Editing a nanobody against the tofu-6 RRM domain

The target was the RRM domain of embryonic developmental protein tofu-6 from Caenorhabditis elegans.

Target sequence: AGFHIRNIPKAWNDWNLFHVFQNFGKVSYCRVVGQSNDGQVQLGFVNMMSVADADEVRKNLNDGNLIGENFTLKVTDHKN

Starting nanobody, numbered sequentially along the chain: EVQLVESGGGLVQAGGSLRLSCAASGSTFDSIHMRWYRQAPGKQRELVASIFRSGITLYVDSVKGRFTISRDNAENTLYLQMNSLKPEDTAVYYCWDTNLARLQKNYWGQGTQVTVSS

Predicted structure:
Amino acid sequence: AGFHIRNIPKAWNDWNLFHVFQNFGKVSYCRVVGQSNDGQVQLGFVNMMSVADADEVRKNLNDGNLIGENFTLKVTDHKN
Amino acid sequence: EVQLVESGGGLVQAGGSLRLSCAASGSTFDSIHMRWYRQAPGKQRELVASIFRSGITLYVDSVKGRFTISRDNAENTLYLQMNSLKPEDTAVYYCWDTNLARLQKNYWGQGTQVTVSS
Repeated sequence: AGFHIRNIPKAWNDWNLFHVFQNFGKVSYCRVVGQSNDGQVQLGFVNMMSVADADEVRKNLNDGNLIGENFTLKVTDHKN
Repeated sequence: EVQLVESGGGLVQAGGSLRLSCAASGSTFDSIHMRWYRQAPGKQRELVASIFRSGITLYVDSVKGRFTISRDNAENTLYLQMNSLKPEDTAVYYCWDTNLARLQKNYWGQGTQVTVSS
């Protein structure tokens, strides 16, 4: 039960990403993996431990986004 | 059975500010996830903002930068600070708590009316 994460702030590491997603359930894998072409944002992956945990993430999306005070993460389903 | 009590609404002009409060009757908030919702006449209740025990906050796009959700564990109160109010923000505002939503059939309060005039 995994997600592609785009628009990750440049200053974030794996732990920042994990800190957001742990609020929805148990996280089994979480990694910031690269930068966008213009270097202004980062890309990553997050896998939730269960389908129920992943469903909790989906319930909190606004048009595919998690919109916080200092971030907007674009979240899409990741095919296995 | 725990009742949620919203307050702080009123009539304000566009560009104005209001601070909404939500408290639980006879209980404390020990919840991992709390939210504000709103419902305009003839429309479905919609999410406005969320706060988690971790302190992470989430917003819908239309209120980001204008509204701030917060909680005070010592006072057991959830807040919504609303700045730069627009007529489109006119609605009854309801607080929500994940534990009450799981445990009770009647978990909505009466809400508090916010009316923003142009």

All structures and changes in binding described here came from prediction, and none was measured.

The first mutant carried L58Q in CDR2, and it ranked far lower than the starting design. The binder's leucine had rested against target F24, L66 and F71, a cluster of hydrophobic side chains. With glutamine, the complex could not be modelled with confidence. A polar amide probably fitted poorly here, since it would give up water without finding hydrogen-bond partners on those side chains.

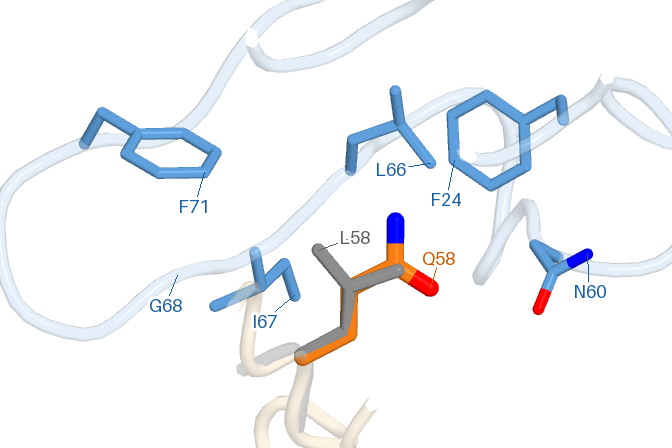
L58Q overlaid on the earlier pose near target F24, L66 and F71, with the old side chain gray, the new one orange and target residues blue. Throughout, dashed lines are the polar contacts of just the one model drawn; the discussion ignores those that don't recur across predictions.

F52D, also in CDR2, was predicted to be strongly deleterious. The phenylalanine had lain against target N23 and F24, and the aspartate mutant had no reliable binding geometry. The likely cost was the exchange of a broad aromatic face for a short, charged group beside a nonpolar target ring.

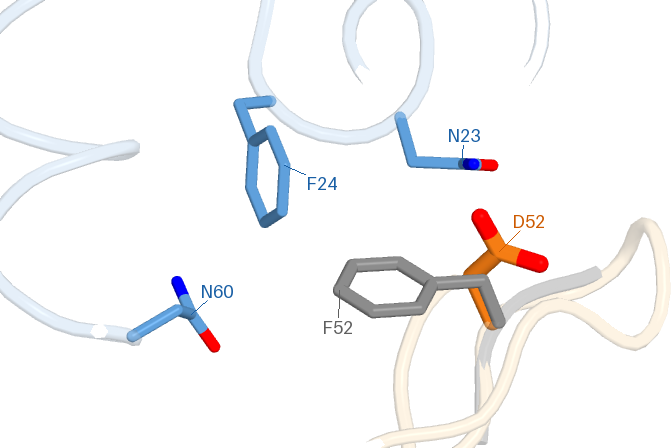
F52D overlaid on the earlier pose, with target N23, F24 and N60.

With Y59F in CDR2, predicted affinity rose. The tyrosine had formed a main-chain hydrogen bond with the backbone of target I67. Phenylalanine kept that bond and added packing against target G68 and E69. Removing the hydroxyl may have let the ring settle more closely against this target loop. The mutant became the current lead.

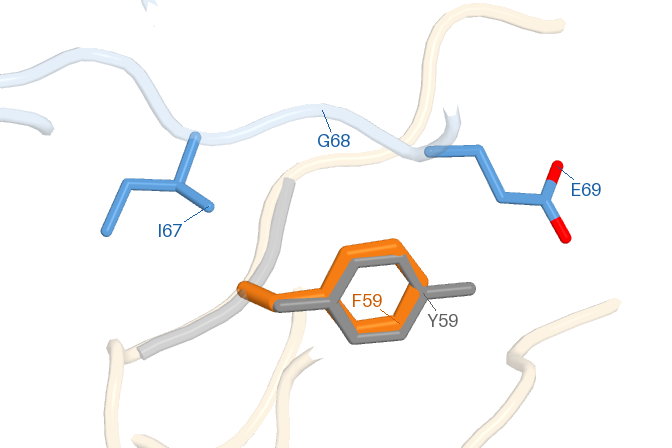
Y59F beside target I67, G68 and E69.

S54F, in CDR2, ranked far below the current lead. The serine had hydrogen-bonded to target N23, whereas phenylalanine packed against target Q22 and N23 and made a hydrogen bond to N23 involving the backbone. Other contacts shifted too: binder F52 reached target N60, binder I56 traded target H19 for F71, and binder K64 bonded to the backbone of target F71. These additions do not explain the drop, though a bulky ring may have suited this polar spot less well than a small hydroxyl.

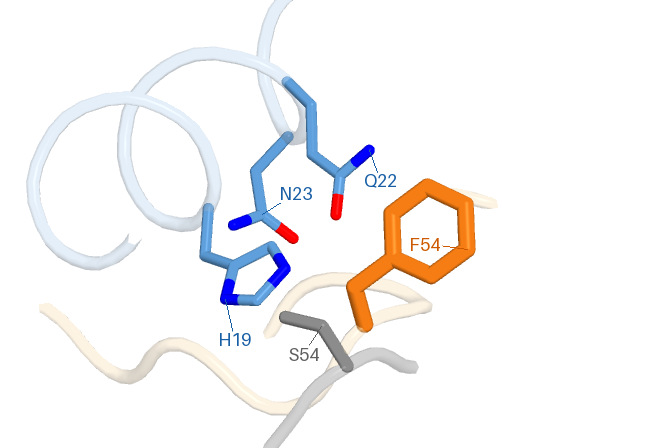
S54F with target H19, Q22 and N23.

Predicted affinity fell sharply with L58W. In the current lead, the leucine touched target N60 as well as F24, L66 and F71, but the tryptophan mutant could not be placed reliably. Tryptophan is largely hydrophobic, so this result, taken with the glutamine one, suggested that the site selected for size and shape as well as nonpolar character.

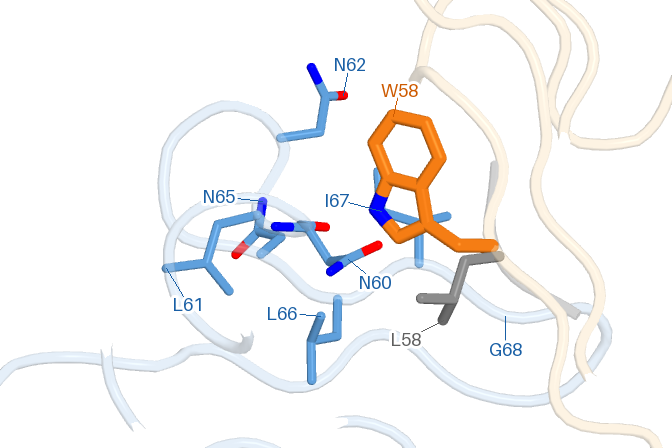
L58W overlaid on the earlier pose, near target N60, L66 and I67.

The S54R mutant ranked lower than the current lead. Arginine packed against target Q22 and N23, but the serine's hydrogen bond to N23 was gone. Binder I56 also lost touch with target H19, and binder D61 lost its backbone hydrogen bond to target N62. Both larger residues at position 54 seemed to disturb contacts elsewhere, which pointed to a preference for a small polar side chain.

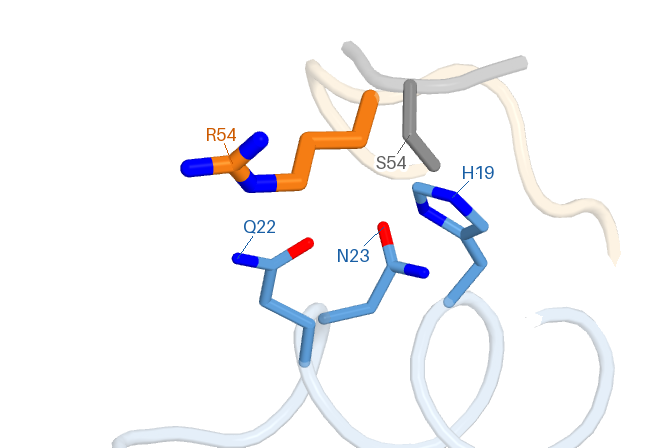
S54R with target H19, Q22 and N23.

R35N, in CDR1, brought a large fall in predicted affinity. The arginine had only grazed target E56 and N60, yet without it no dependable complex emerged. Such light contact does not account for so large an effect. Arginine's reach, or its positive charge near the acidic target E56, may have mattered, and asparagine offered neither.

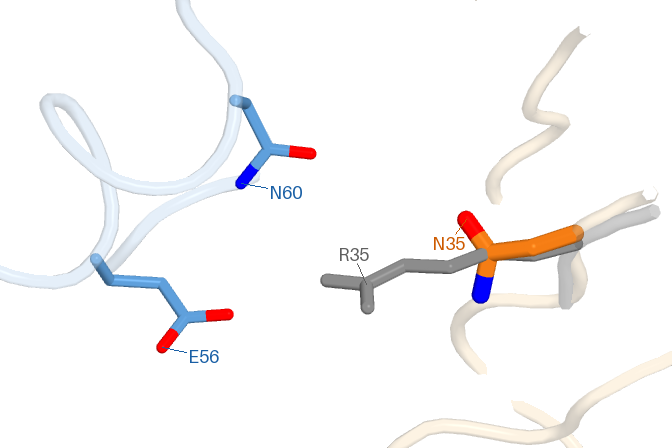
R35N with target E56 and N60.

H33L, nearby in CDR1, was predicted to be beneficial. The histidine had just brushed target E56 and N60, and the leucine made no consistent contact with the target. The visible gain lay at a neighbour, as binder R35 now hydrogen-bonded to target N60. The edit may therefore have acted indirectly, by giving the arginine room to adopt a better position. This mutant became the current lead, carrying H33L/Y59F.

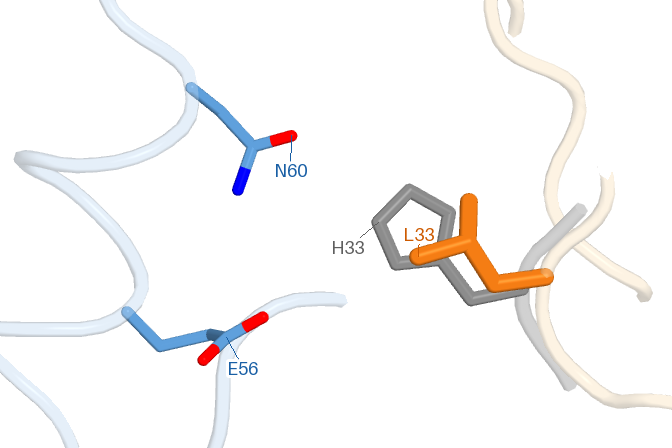
H33L with target E56 and N60.

The F52P mutant ranked much lower than the current lead. The phenylalanine's packing against target N23 and F24 gave way to an uncertain binding mode. Proline's compact ring probably could not cover the same surface, and its restricted backbone may also have altered the shape of CDR2.

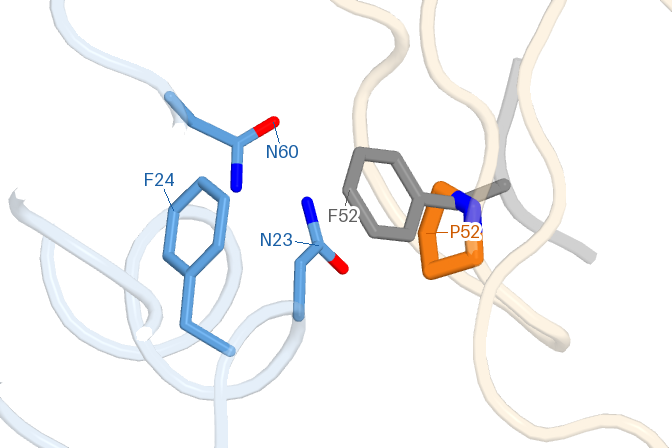
F52P with target N23, F24 and N60.

For F59D, predicted affinity dropped steeply. The phenylalanine had combined a backbone hydrogen bond to target I67 with packing on target G68 and E69, and the aspartate mutant yielded no trustworthy pose. Aspartate could in principle make the same backbone bond, so the side chain was the likely cause. It lacked the ring and would have put a negative charge near target E69.

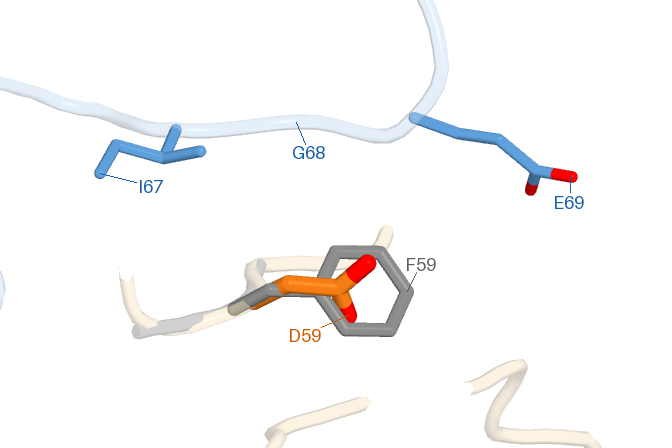
F59D overlaid on the earlier pose, with target I67, G68 and E69.

F52N was predicted to be highly deleterious. Phenylalanine had covered target N23 and F24, while asparagine left the placement of the nanobody unresolved. Because this neutral residue also fared badly, the earlier aspartate result was unlikely to reflect charge alone. Loss of the aromatic surface was the simpler explanation.

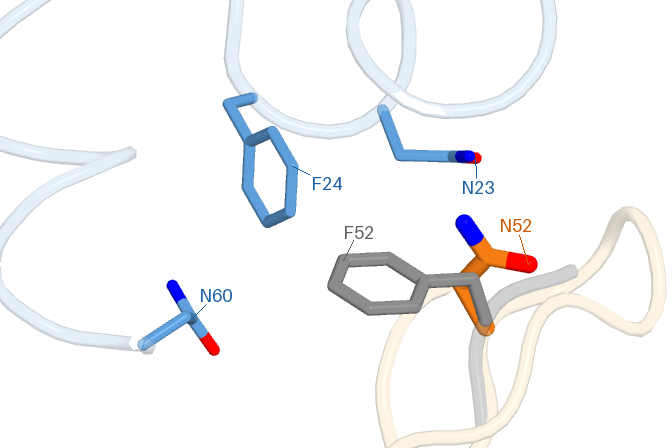
F52N overlaid on the earlier pose, with target N23, F24 and N60.

L58H ranked well below the current lead, by a wide margin. The leucine had nestled among target F24, N60, L66 and F71, and no convincing complex was found with histidine. Although much smaller than tryptophan, histidine is flat and polar. All three replacements were consistent with a site that preferred a medium-sized, branched hydrocarbon.

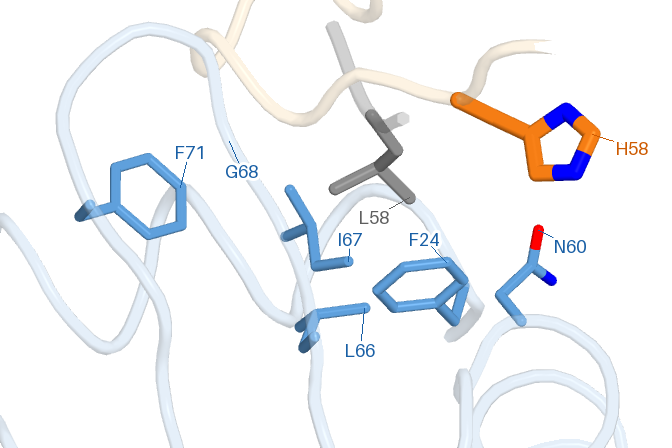
L58H among target F24, N60, L66 and F71.

With R35D, predicted affinity fell a long way. In the current lead the arginine hydrogen-bonded to target N60, whereas the aspartate mutant had no well-defined pose. Aspartate, like asparagine, was probably too short to bridge the gap, and it also reversed the charge in the vicinity of target E56.

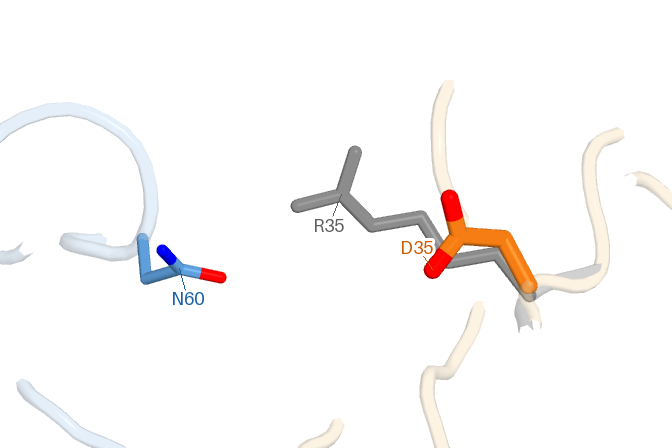
R35D overlaid on the earlier pose, with target N60.

T57I, in CDR2, was predicted to be very deleterious. The threonine had made only glancing contact with target I67, G68 and E69, but the isoleucine mutant could not be positioned with confidence. The contacts do not explain this. The hydroxyl may have supported the local structure, or the larger side chain may have crowded the target loop, and one substitution could not distinguish these possibilities.

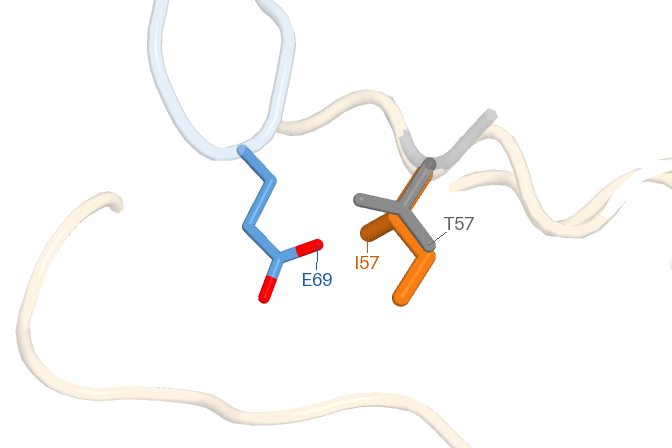
T57I beside target E69.

F59T lowered predicted affinity greatly. The phenylalanine had lain along target G68 and E69 while its backbone paired with target I67, and threonine gave no credible arrangement of the two proteins. Since threonine is uncharged, repulsion from target E69 could not be the whole story at this position. Both small replacements pointed to a need for the ring.

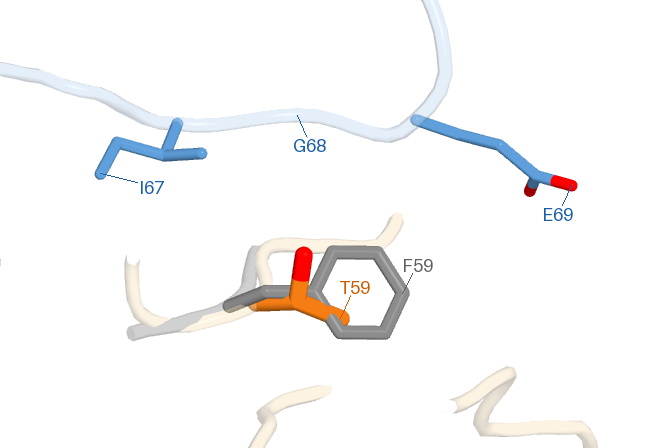
F59T overlaid on the earlier pose, with target I67, G68 and E69.

The F52L mutant ranked far beneath the current lead. Leucine preserved the hydrophobic character of the residue that had packed against target N23 and F24, yet the modelled complex was unreliable. Hydrophobicity alone thus appeared insufficient, and the flat shape or greater reach of phenylalanine probably mattered.

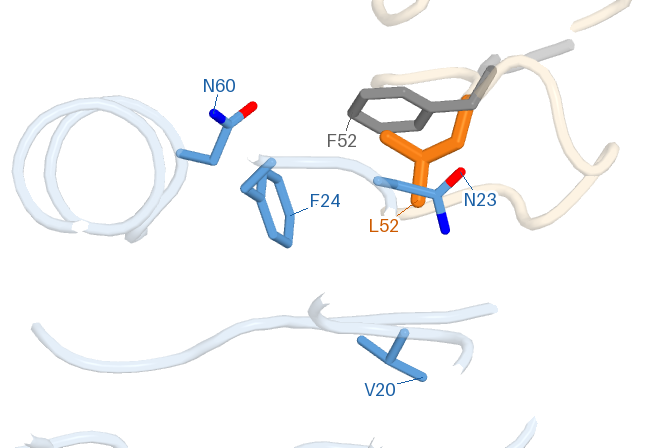
F52L with target V20, N23, F24 and N60.

F59Y restored the starting residue, and predicted affinity fell. Tyrosine kept the backbone bond to target I67 and the packing on target G68, but hydrogen-bonded to target E69 where phenylalanine had packed against it. Binder K64 also gained a hydrogen bond to the backbone of target G68. Extra hydrogen bonds need not help, because exposed polar groups already bond well to water. The result agreed with the earlier Y59F comparison, and the milder loss than with aspartate or threonine suggested that the ring mattered more than the absence of the hydroxyl.

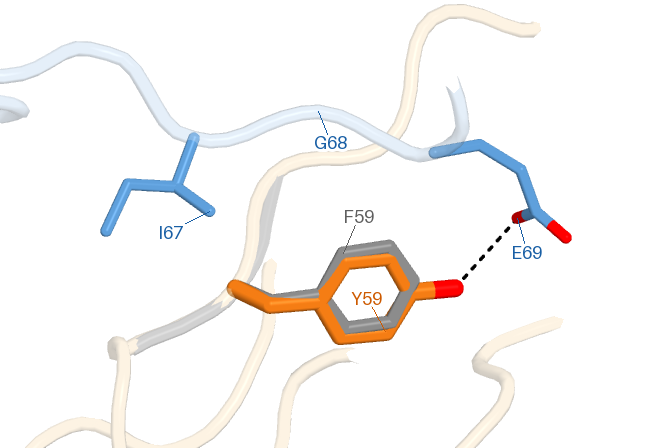
F59Y beside target I67, G68 and E69.

F52R was predicted to be severely deleterious. Arginine had the length to reach target N23 and F24, where phenylalanine had packed, but it produced no dependable pose. A flexible, charged side chain was apparently no substitute for a rigid nonpolar ring, in keeping with every other replacement at position 52.

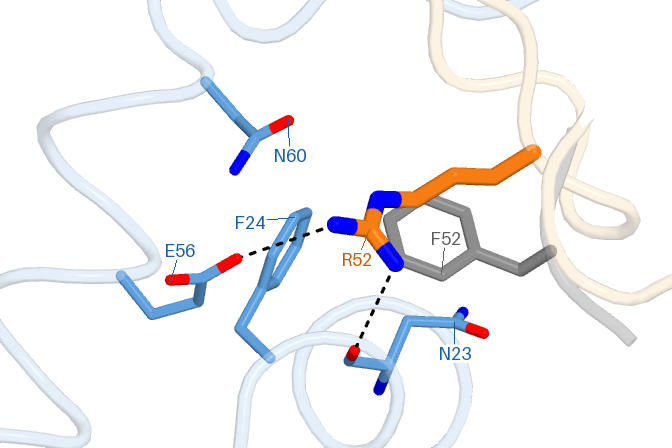
F52R with target N23, F24, E56 and N60.

With I56L in CDR2, predicted affinity rose. The isoleucine had packed against target H19 and N23. Leucine kept N23 and contacted target F71 in place of H19, while binder L58 lost its own contact with F71. The two isomers differ in where they branch, and that difference may have given a better fit against the target's aromatic ring, although the contacts show a redistribution more than a clear gain. This mutant became the current lead.

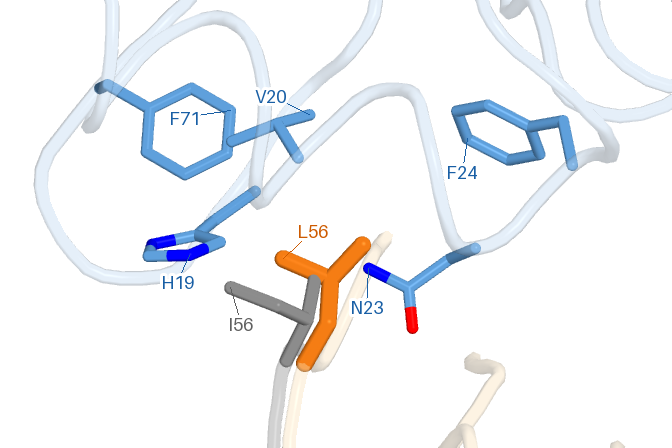
I56L with target H19, N23, F24 and F71.

The best design overall carried H33L/I56L/Y59F. It ranked far higher than the starting nanobody, and its interface was predicted with confidence.

Final sequence: EVQLVESGGGLVQAGGSLRLSCAASGSTFDSILMRWYRQAPGKQRELVASIFRSGLTLFVDSVKGRFTISRDNAENTLYLQMNSLKPEDTAVYYCWDTNLARLQKNYWGQGTQVTVSS

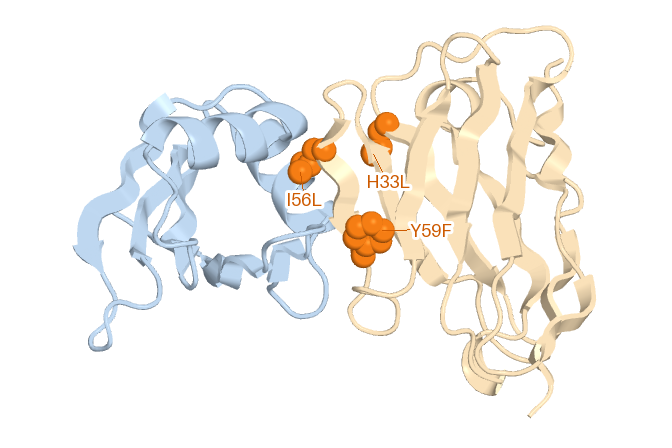
The whole final complex, with the target pale blue, the binder pale orange and the side chains that differ from the start as orange spheres.

Taken together, the predictions favored an interface carried mainly by CDR2, with closely fitted nonpolar side chains on the target's F24, L66 and F71 surface. They favored phenylalanine at binder position 52 against target N23 and F24, leucine at 58 against target F24, N60 and L66, and leucine over isoleucine at 56, beside target N23 and F71. At binder position 59, an aromatic ring, preferably without a hydroxyl, suited target G68 and E69, alongside the backbone bond to target I67.

Around these residues, the predictions favored a small serine at binder position 54 bonding to target N23, and a long arginine at 35 bonding to target N60, with leucine rather than histidine nearby at 33. Threonine was preferred to isoleucine at 57, for unclear reasons. In the binder's framework, V60 and D61 met target N62, and K64 met target I67 and T72, but these positions were never edited, so their preferences remained unknown. The changes to avoid, by these predictions, were giving up the rings at 52 and 59, placing polar or oversized residues at 58, adding bulk at 54, and shortening the side chain at 35.